Q: A tryptophan sits among the helical residues of this site on the HEPN domain-containing protein from Candidatus Melainabacteria bacterium GWF2_37_15.

The target sequence is: MEDKEILINNWLLKSDESFEDAKINIDNNRLSNAQNRVYYAVFYAVSALAQKLGFITSKHNQLRAWFNREFVKTKQVDNRYSKIYTKLFDNRHKSDYTFSFKPTKQTIQEELKEAQEFIQVIKQLIINKGEQHE

The starting 71-residue minibinder is: SSEEEIQRRKELIQEIERLIDHMENNNENANDPEFRQLLREFKRLLREQQRKLRRSSSSSSSSSSSASSSQ

The predicted pose of the binder on its target:
């Protein structure tokens, strides 16, 4: 493994682990945990892309703003994925404010499917940028 | 070449250091156990890369290789 790819692969591993954890939590009906894991699967994947391109932040809003500016506003990524990212971000945040709105298993399963699609788009972007950096 | 590998490792160390600095200066995540674990993992990775750099520099045994690694 190339030295510069170690960080990117670490982020991608955490994304994969979070995605699998979401599935496990769904199966065990731990829906708030599953929703948290779906968000982090996306967050870690976007963090891998940021790492690939030299953008450094530990703040959730800065990372999302960066992604929207660099990929969505430039039409490299469909705006649908910005809406998915924002929905996942908001739903993780809402669990701290709005206890009366609980996720259902069906809703989390839909979010997991959306996250999987988004993560695949991110992974393809990382591959394409790797060809430019090589 | 081993000189190119040493330089790539130095750049990786700098990148990890910058990430750790950003994470340590982020008050929003200070109480998040996931953030704390992630920070520990990057610090462990940093120490590992620093050890590998020291071994690579000693194995080179050339002063010119050491000079080229400075920023």
């Amino acid at each position: 493994m190339e030295d510069k790819e170690i960080l990117i692969n670490n982020w991608l591993l955490k994304s994969d682990e979070s995605f699998e954890d979401a599935k496990i939590n769904i199966d065990n009906n731990r829906l708030s945990n599953a929703q948290n894991r779906v968000y982090y699967a996306v967050f870690y994947a976007v963090s891998a892309l940021a790492q690939k391109l030299g953008f450094i932040t530990s703040k959730h809003n800065q990372l999302r703003a960066w992604f929207n500016r660099e990929f969505v506003k430039t039409k490299q990524v469909d705006n649908r994925y910005s809406k998915i990212y924002t929905k996942l971000f908001d739903n993780r945040h809402k669990s701290d404010y709005t206890f009366s709105f609980k996720p259902t298993k069906q809703t989390i399963q839909e979010e997991l499917k959306e996250a999987q699609e988004f993560i695949q788009v991110i992974k393809q972007l990382i591959i394409n940028k790797g060809e430019q950096h090589e | 070449s081993s000189e190119e590998e040493i330089q790539r490792r130095k750049e990786l160390i700098q990148e990890i250091e910058r990430l750790i600095d950003h994470m340590e200066n982020n008050n929003e995540n200070a109480n998040d156990p996931e953030f704390r674990q992630l920070l520990r993992e990057f610090k462990r990775l940093l120490r590992e890369q620093q050890r590998k750099l020291r071994r690579s520099s000693s194995s080179s045994s050339s002063s010119s290789s050491s000079a080229s690694s400075s920023q």

How do they meet?

A: Two binder helices cover the target's Trp11 and nearby Leu7, while the loop between them reaches the target's Ser58 and Lys59. All structures and binding outcomes here are computational estimates, and none has been measured. Each variant is compared with the parent sequence, meaning the best design so far.

Q: Would Leu12Ala tighten or loosen the grip on the target?

A: Tighten it, by prediction. In the first helix, leucine rests against the target's Asp3, Ile6 and Leu7, while alanine only grazes the first two. Binder Phe42 gains contact with target Asn10, so less bulk may let the helices settle better. Ala12 enters the parent sequence.

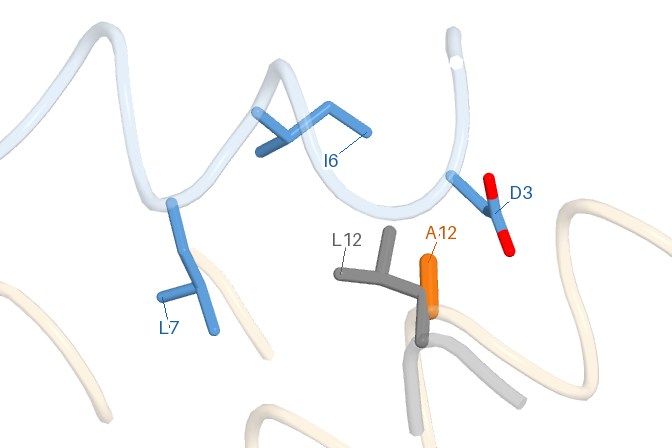
Leu12Ala beside target Asp3, Ile6 and Leu7, with the old side chain gray, the new one orange and target residues blue. Dashes in these pictures mark polar contacts in a single prediction; the text counts only contacts that most of the models share.

Q: Does Glu15Phe improve or worsen binding?

A: It worsens predicted binding sharply. This first-helix glutamate only brushes the target's Lys4, Leu7 and Gln51. The ring may be too bulky, but the variant has no reliable modelled placement to confirm that.

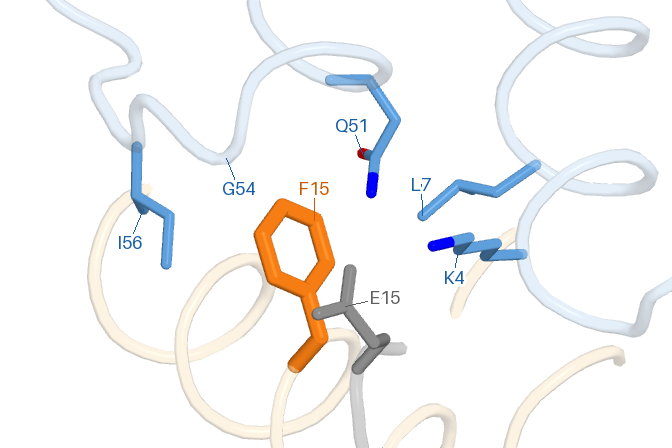
Glu15Phe with target Lys4, Leu7, Gln51 and Ile56.

Q: Should I prioritize Glu15Ala?

A: No particular reason; computed binding is about the same. Alanine still skims the target's Leu7 and Gln51, suggesting that the acid contributes little. Glu15 stays.

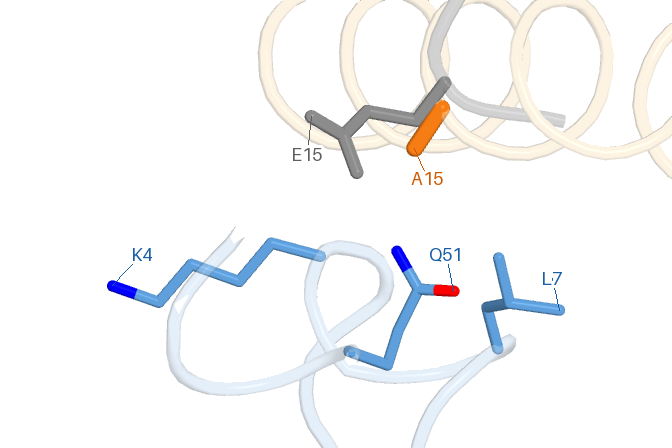
Glu15Ala with target Lys4, Leu7 and Gln51.

Q: Is Asp32Asn good or bad news for binding?

A: Bad news: predicted binding suffers. Either loop residue lightly touches target Tyr40, and binder Phe35 gains contact with target Ser58. The lost charge may matter, but these contacts don't explain the decline.

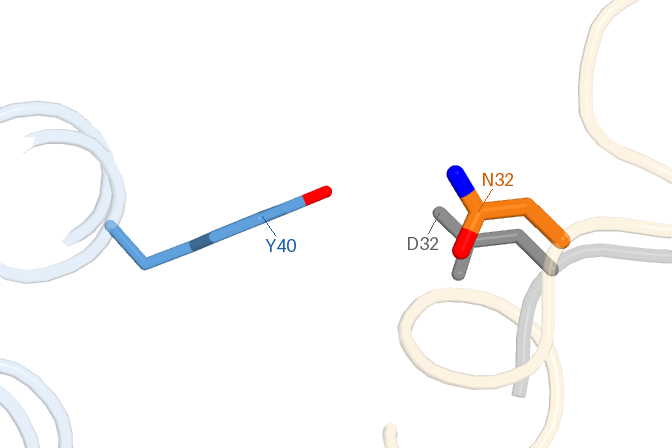
Asp32Asn beside target Tyr40.

Q: What's Glu15Ile likely to do to binding?

A: Likely diminish it greatly, the predictions say. Isoleucine still grazes target Leu7 and Gln51, but binder His22 and Asn29 lose contacts with target Ser58, and binder Phe42 leaves target Asn10. A branched hydrophobic side chain may shift how the binder sits.

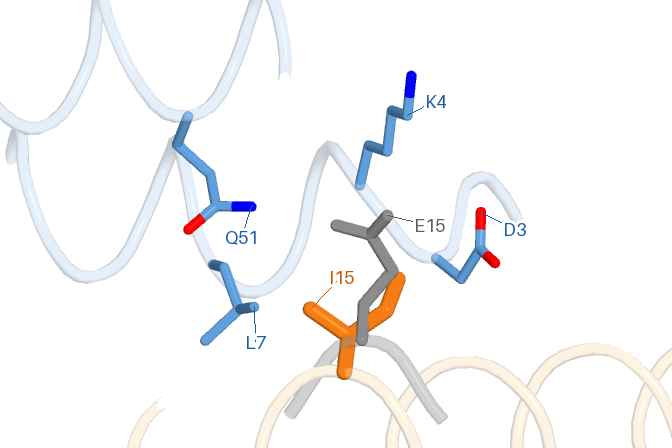
Glu15Ile with target Asp3, Lys4, Leu7 and Gln51.

Q: Would Arg9Lys tighten or loosen the grip?

A: Tighten it, as modelled. In the current parent sequence, this first-helix arginine has no stable partner on the target, whereas lysine forms a salt bridge with target Asp3. Both are positive, so the difference probably lies in reach and shape. Lys9 is carried forward.

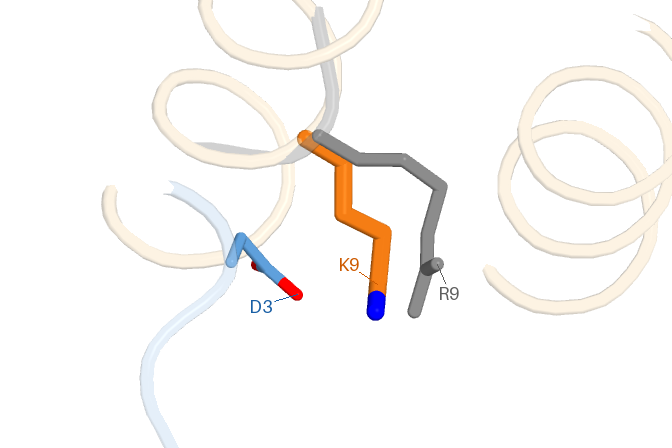
Arg9Lys beside target Asp3.

Q: Can you tell me whether Asn26Asp improves or worsens binding?

A: It improves predicted binding. The loop asparagine hydrogen-bonds to target Ser58, including its backbone, and lies against target Lys59. Aspartate gives up the backbone bond, keeps the other and adds a salt bridge to that lysine. Adding charge without changing size seems to suit this spot, and Asp26 is kept.

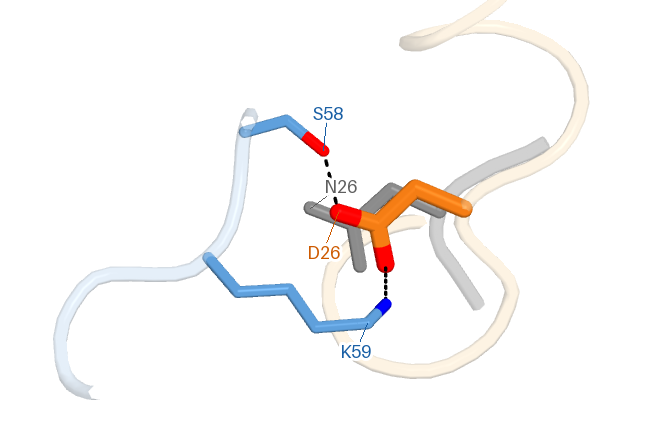
Asn26Asp with target Ser58 and Lys59.

Q: Should I prioritize Glu34Ser when choosing which binders to make?

A: No; expected binding falls steeply. From the second helix, glutamate forms a salt bridge with target Arg37, leans on target Tyr40 and hydrogen-bonds to target Tyr44. Serine hydrogen-bonds to the target's Arg37 and Tyr44 but cannot pair charges. The binder loop gains contacts, yet binder Lys9 loses its bridge, suggesting that the short side chain lets the whole binder shift.

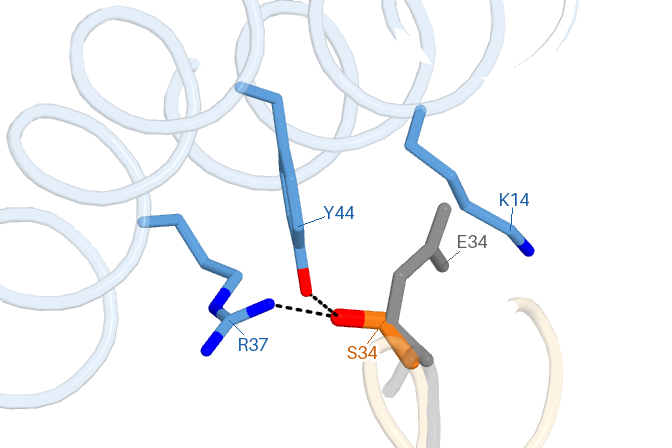
Glu34Ser with target Lys14, Arg37 and Tyr44, the old binder overlaid on the new pose.

Q: Is Gln49Ile good or bad news?

A: Bad news: modelled binding suffers greatly. Both side chains meet target Ile6 from the second helix, and binder Glu34 gains packing against target Tyr44. The contacts leave this drop unexplained.

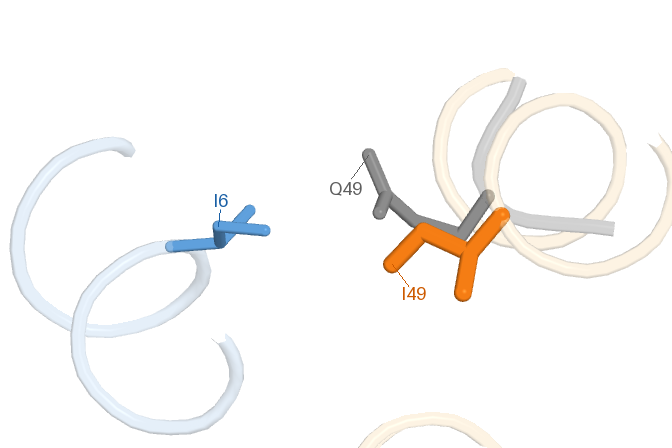
Gln49Ile beside target Ile6.

Q: What's His22Val likely to do?

A: Likely enhance binding, by the computed estimate. Late in the first helix, histidine lies against the target's Ile56, Thr57 and Ser58. Valine keeps only the first two, but its compact nonpolar shape may fit them better. Val22 joins the parent sequence.

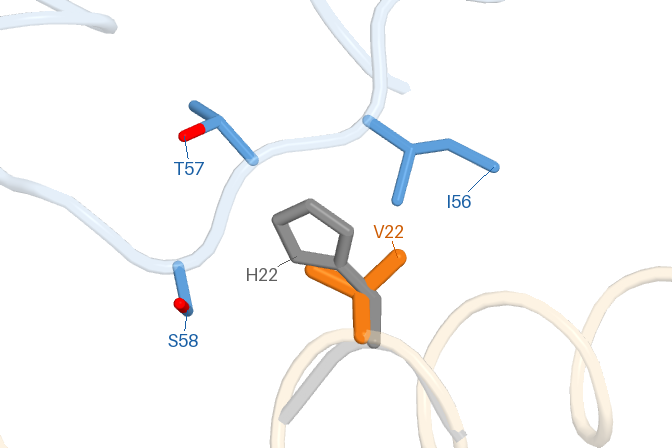
His22Val with target Ile56, Thr57 and Ser58.

Q: Would Ala12Tyr tighten or loosen the grip?

A: Loosen it, by prediction. Tyrosine keeps alanine's contact with target Asp3 and adds target Lys4, but binder Glu15 and Ile16 come away from target Leu7. Like the original leucine, it may be too large for close seating.

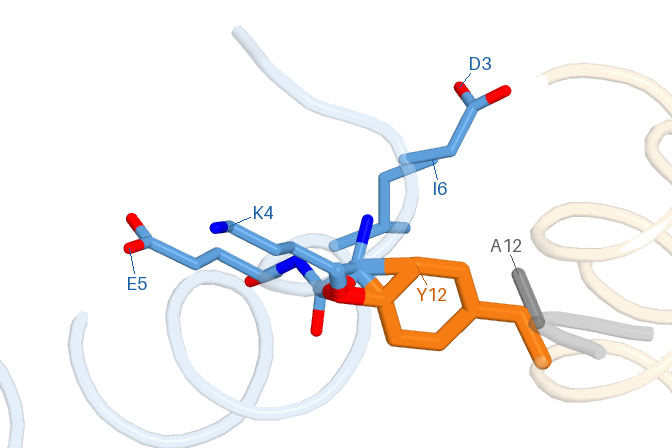
Ala12Tyr with target Asp3, Lys4, Glu5 and Ile6.

Q: Does Glu41Lys improve or worsen binding?

A: It worsens computed binding severely. The second-helix glutamate lies along target Lys14 and forms a salt bridge with it. Lysine instead packs and hydrogen-bonds with target Asn10, plausibly repelled by the old partner. Binder Lys9 and Glu28 also lose their bridges to target Asp3 and Lys59.

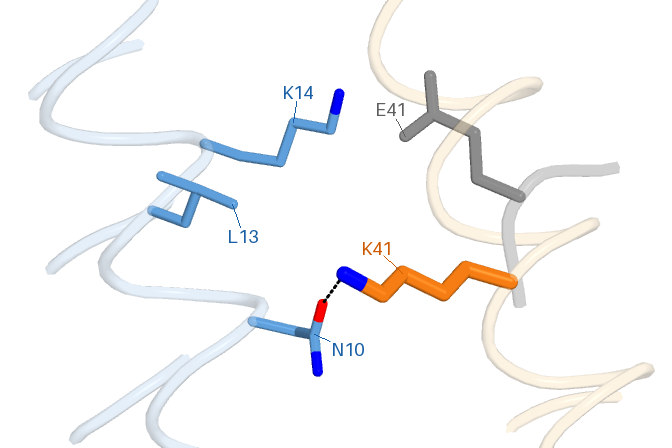
Glu41Lys with target Asn10, Leu13 and Lys14.

Q: Should I prioritize Glu15Lys?

A: No particular reason; predicted binding is essentially unchanged. In this parent sequence, glutamate rests on target Leu7 and hydrogen-bonds to target Gln51, while lysine merely brushes the leucine. Neither the bond nor the charge seems essential. Glu15 remains.

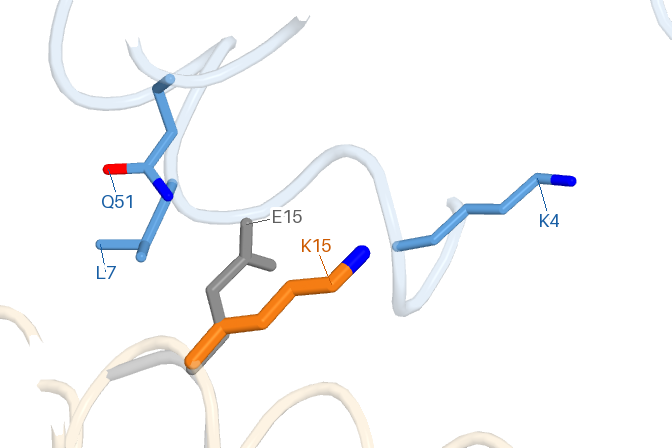
Glu15Lys with target Lys4, Leu7 and Gln51.

Q: Is Glu34Met good or bad news?

A: Bad news: binding is expected to suffer. Methionine nestles against the target's Lys14, Glu17, Ser18, Asp21 and Tyr44, giving up the bridge to target Arg37 and the hydrogen bond to that tyrosine. Nonpolar packing apparently cannot replace the acid.

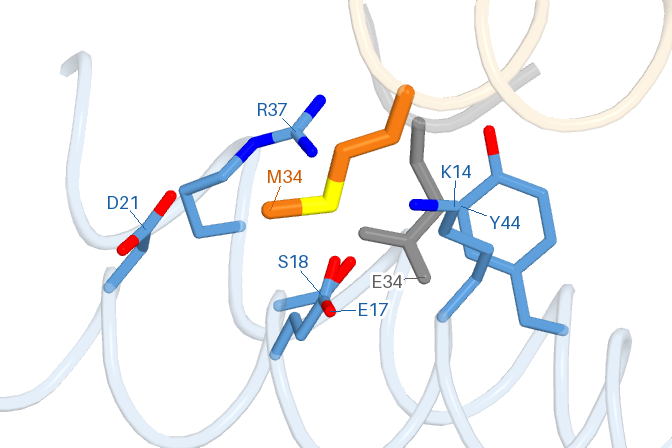
Glu34Met with target Lys14, Glu17, Ser18, Asp21, Arg37 and Tyr44, the old binder overlaid on the new pose.

Q: What's Asp26Glu likely to do?

A: Likely diminish binding, as modelled. Glutamate still touches target Lys59 but loses aspartate's salt bridge to it and the hydrogen bond to target Ser58. The extra methylene probably carries the charge out of position.

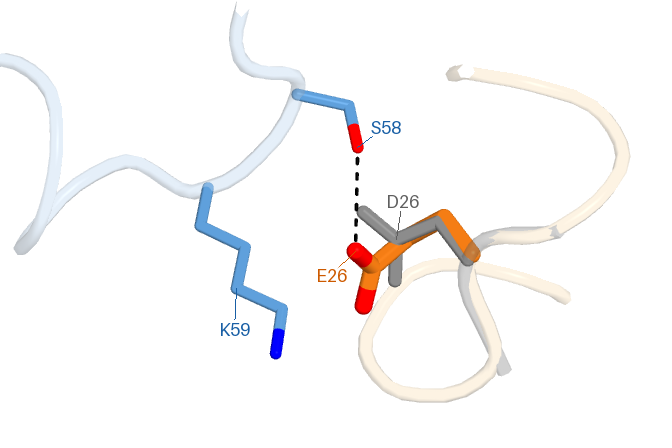
Asp26Glu with target Ser58 and Lys59.

Q: Would Ser57Glu tighten or loosen the grip?

A: Neither, according to the predictions. This position lies far along the second helix, where neither side chain makes lasting contact with the target. The serine stays.

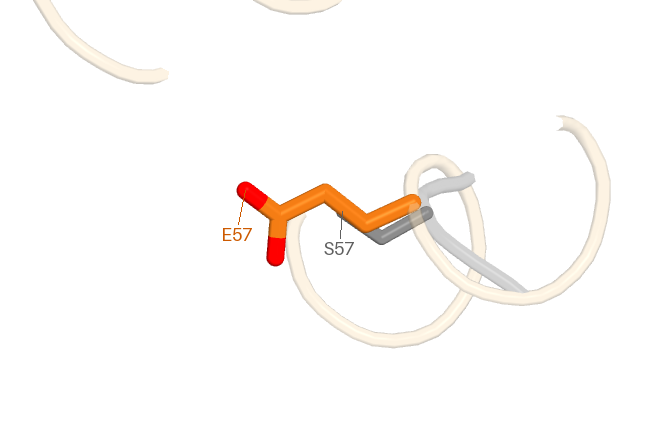
Ser57Glu, with no target residue close enough to draw.

Q: Does Glu41Arg improve or worsen binding?

A: It worsens modelled binding greatly. Like lysine, arginine trades the bridge to target Lys14 for a hydrogen bond to target Asn10, and binder Glu15 loses contact with target Leu7. Both results suggest that positive charge is unwelcome here.

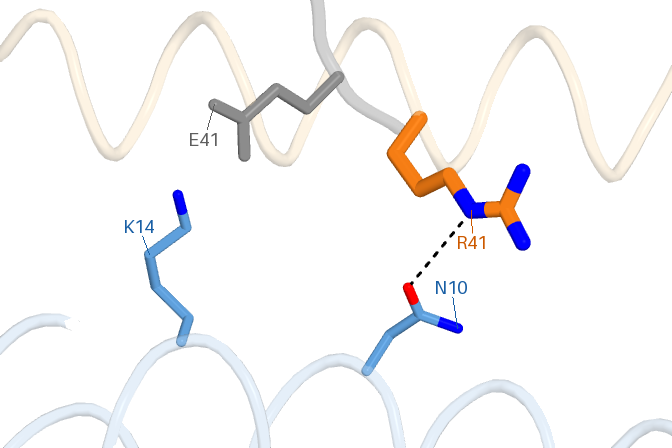
Glu41Arg with target Asn10 and Lys14.

Q: Should I prioritize Asn29Ser?

A: No; predicted binding falls. The loop asparagine hydrogen-bonds to the backbone of target Ser58, whereas the shorter serine bonds to its side chain. Binder Phe35 gains contact with target Phe43 and His60, but binder Leu45 leaves target Asn10. The backbone bond may position the loop better.

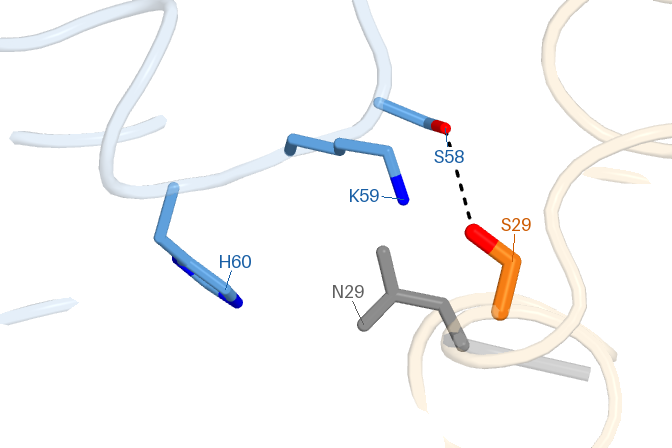
Asn29Ser with target Ser58, Lys59 and His60.

Q: Is Asp32Ala good or bad news?

A: Bad news: computed binding suffers heavily. In this parent sequence, the loop aspartate forms a salt bridge with target Arg92. Alanine instead rests on target Tyr40, and binder Glu41 loses its packing against target Lys14. Together with the asparagine result, this suggests that the negative charge matters.

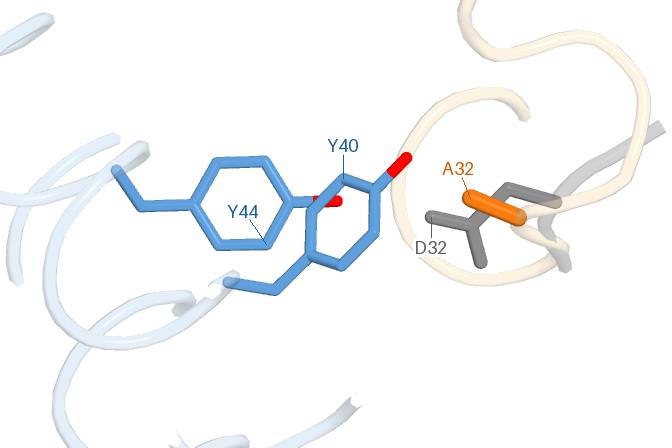
Asp32Ala with target Tyr40 and Tyr44, the old binder overlaid on the new pose.

Q: Which design comes out best overall?

A: The one carrying Arg9Lys + Leu12Ala + His22Val + Asn26Asp. It is predicted to bind far better than the start, and its interface is modelled with confidence.

Its sequence is: SSEEEIQRKKEAIQEIERLIDVMENDNENANDPEFRQLLREFKRLLREQQRKLRRSSSSSSSSSSSASSSQ

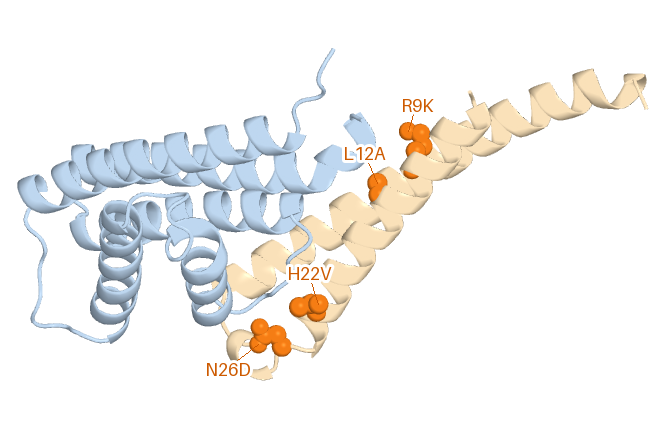
The final complex, with the target pale blue, the binder pale orange and side chains that differ from the start as orange spheres.

Q: What does this target want from a binder?

A: The predictions favor acids facing its basic residues: binder Asp26, Asp32, Glu34 and Glu41 pair with target Lys59, Arg92, Arg37 and Lys14, respectively. They also favor lysine at binder position 9 opposite target Asp3, small alanine at 12, compact valine at 22, asparagine at 29 for the backbone of target Ser58, and glutamine over isoleucine at 49. Binder Ile16, Leu19, Leu38 and Phe42 form the hydrophobic cover over target Leu7 and Trp11, though no substitution tests them.

On the binder, the predictions argue against positive charge at 41, removing the acid at 32 or 34, lengthening it at 26, and bulk at 12. Position 15 tolerates alanine or either charge, but phenylalanine and isoleucine are best avoided there.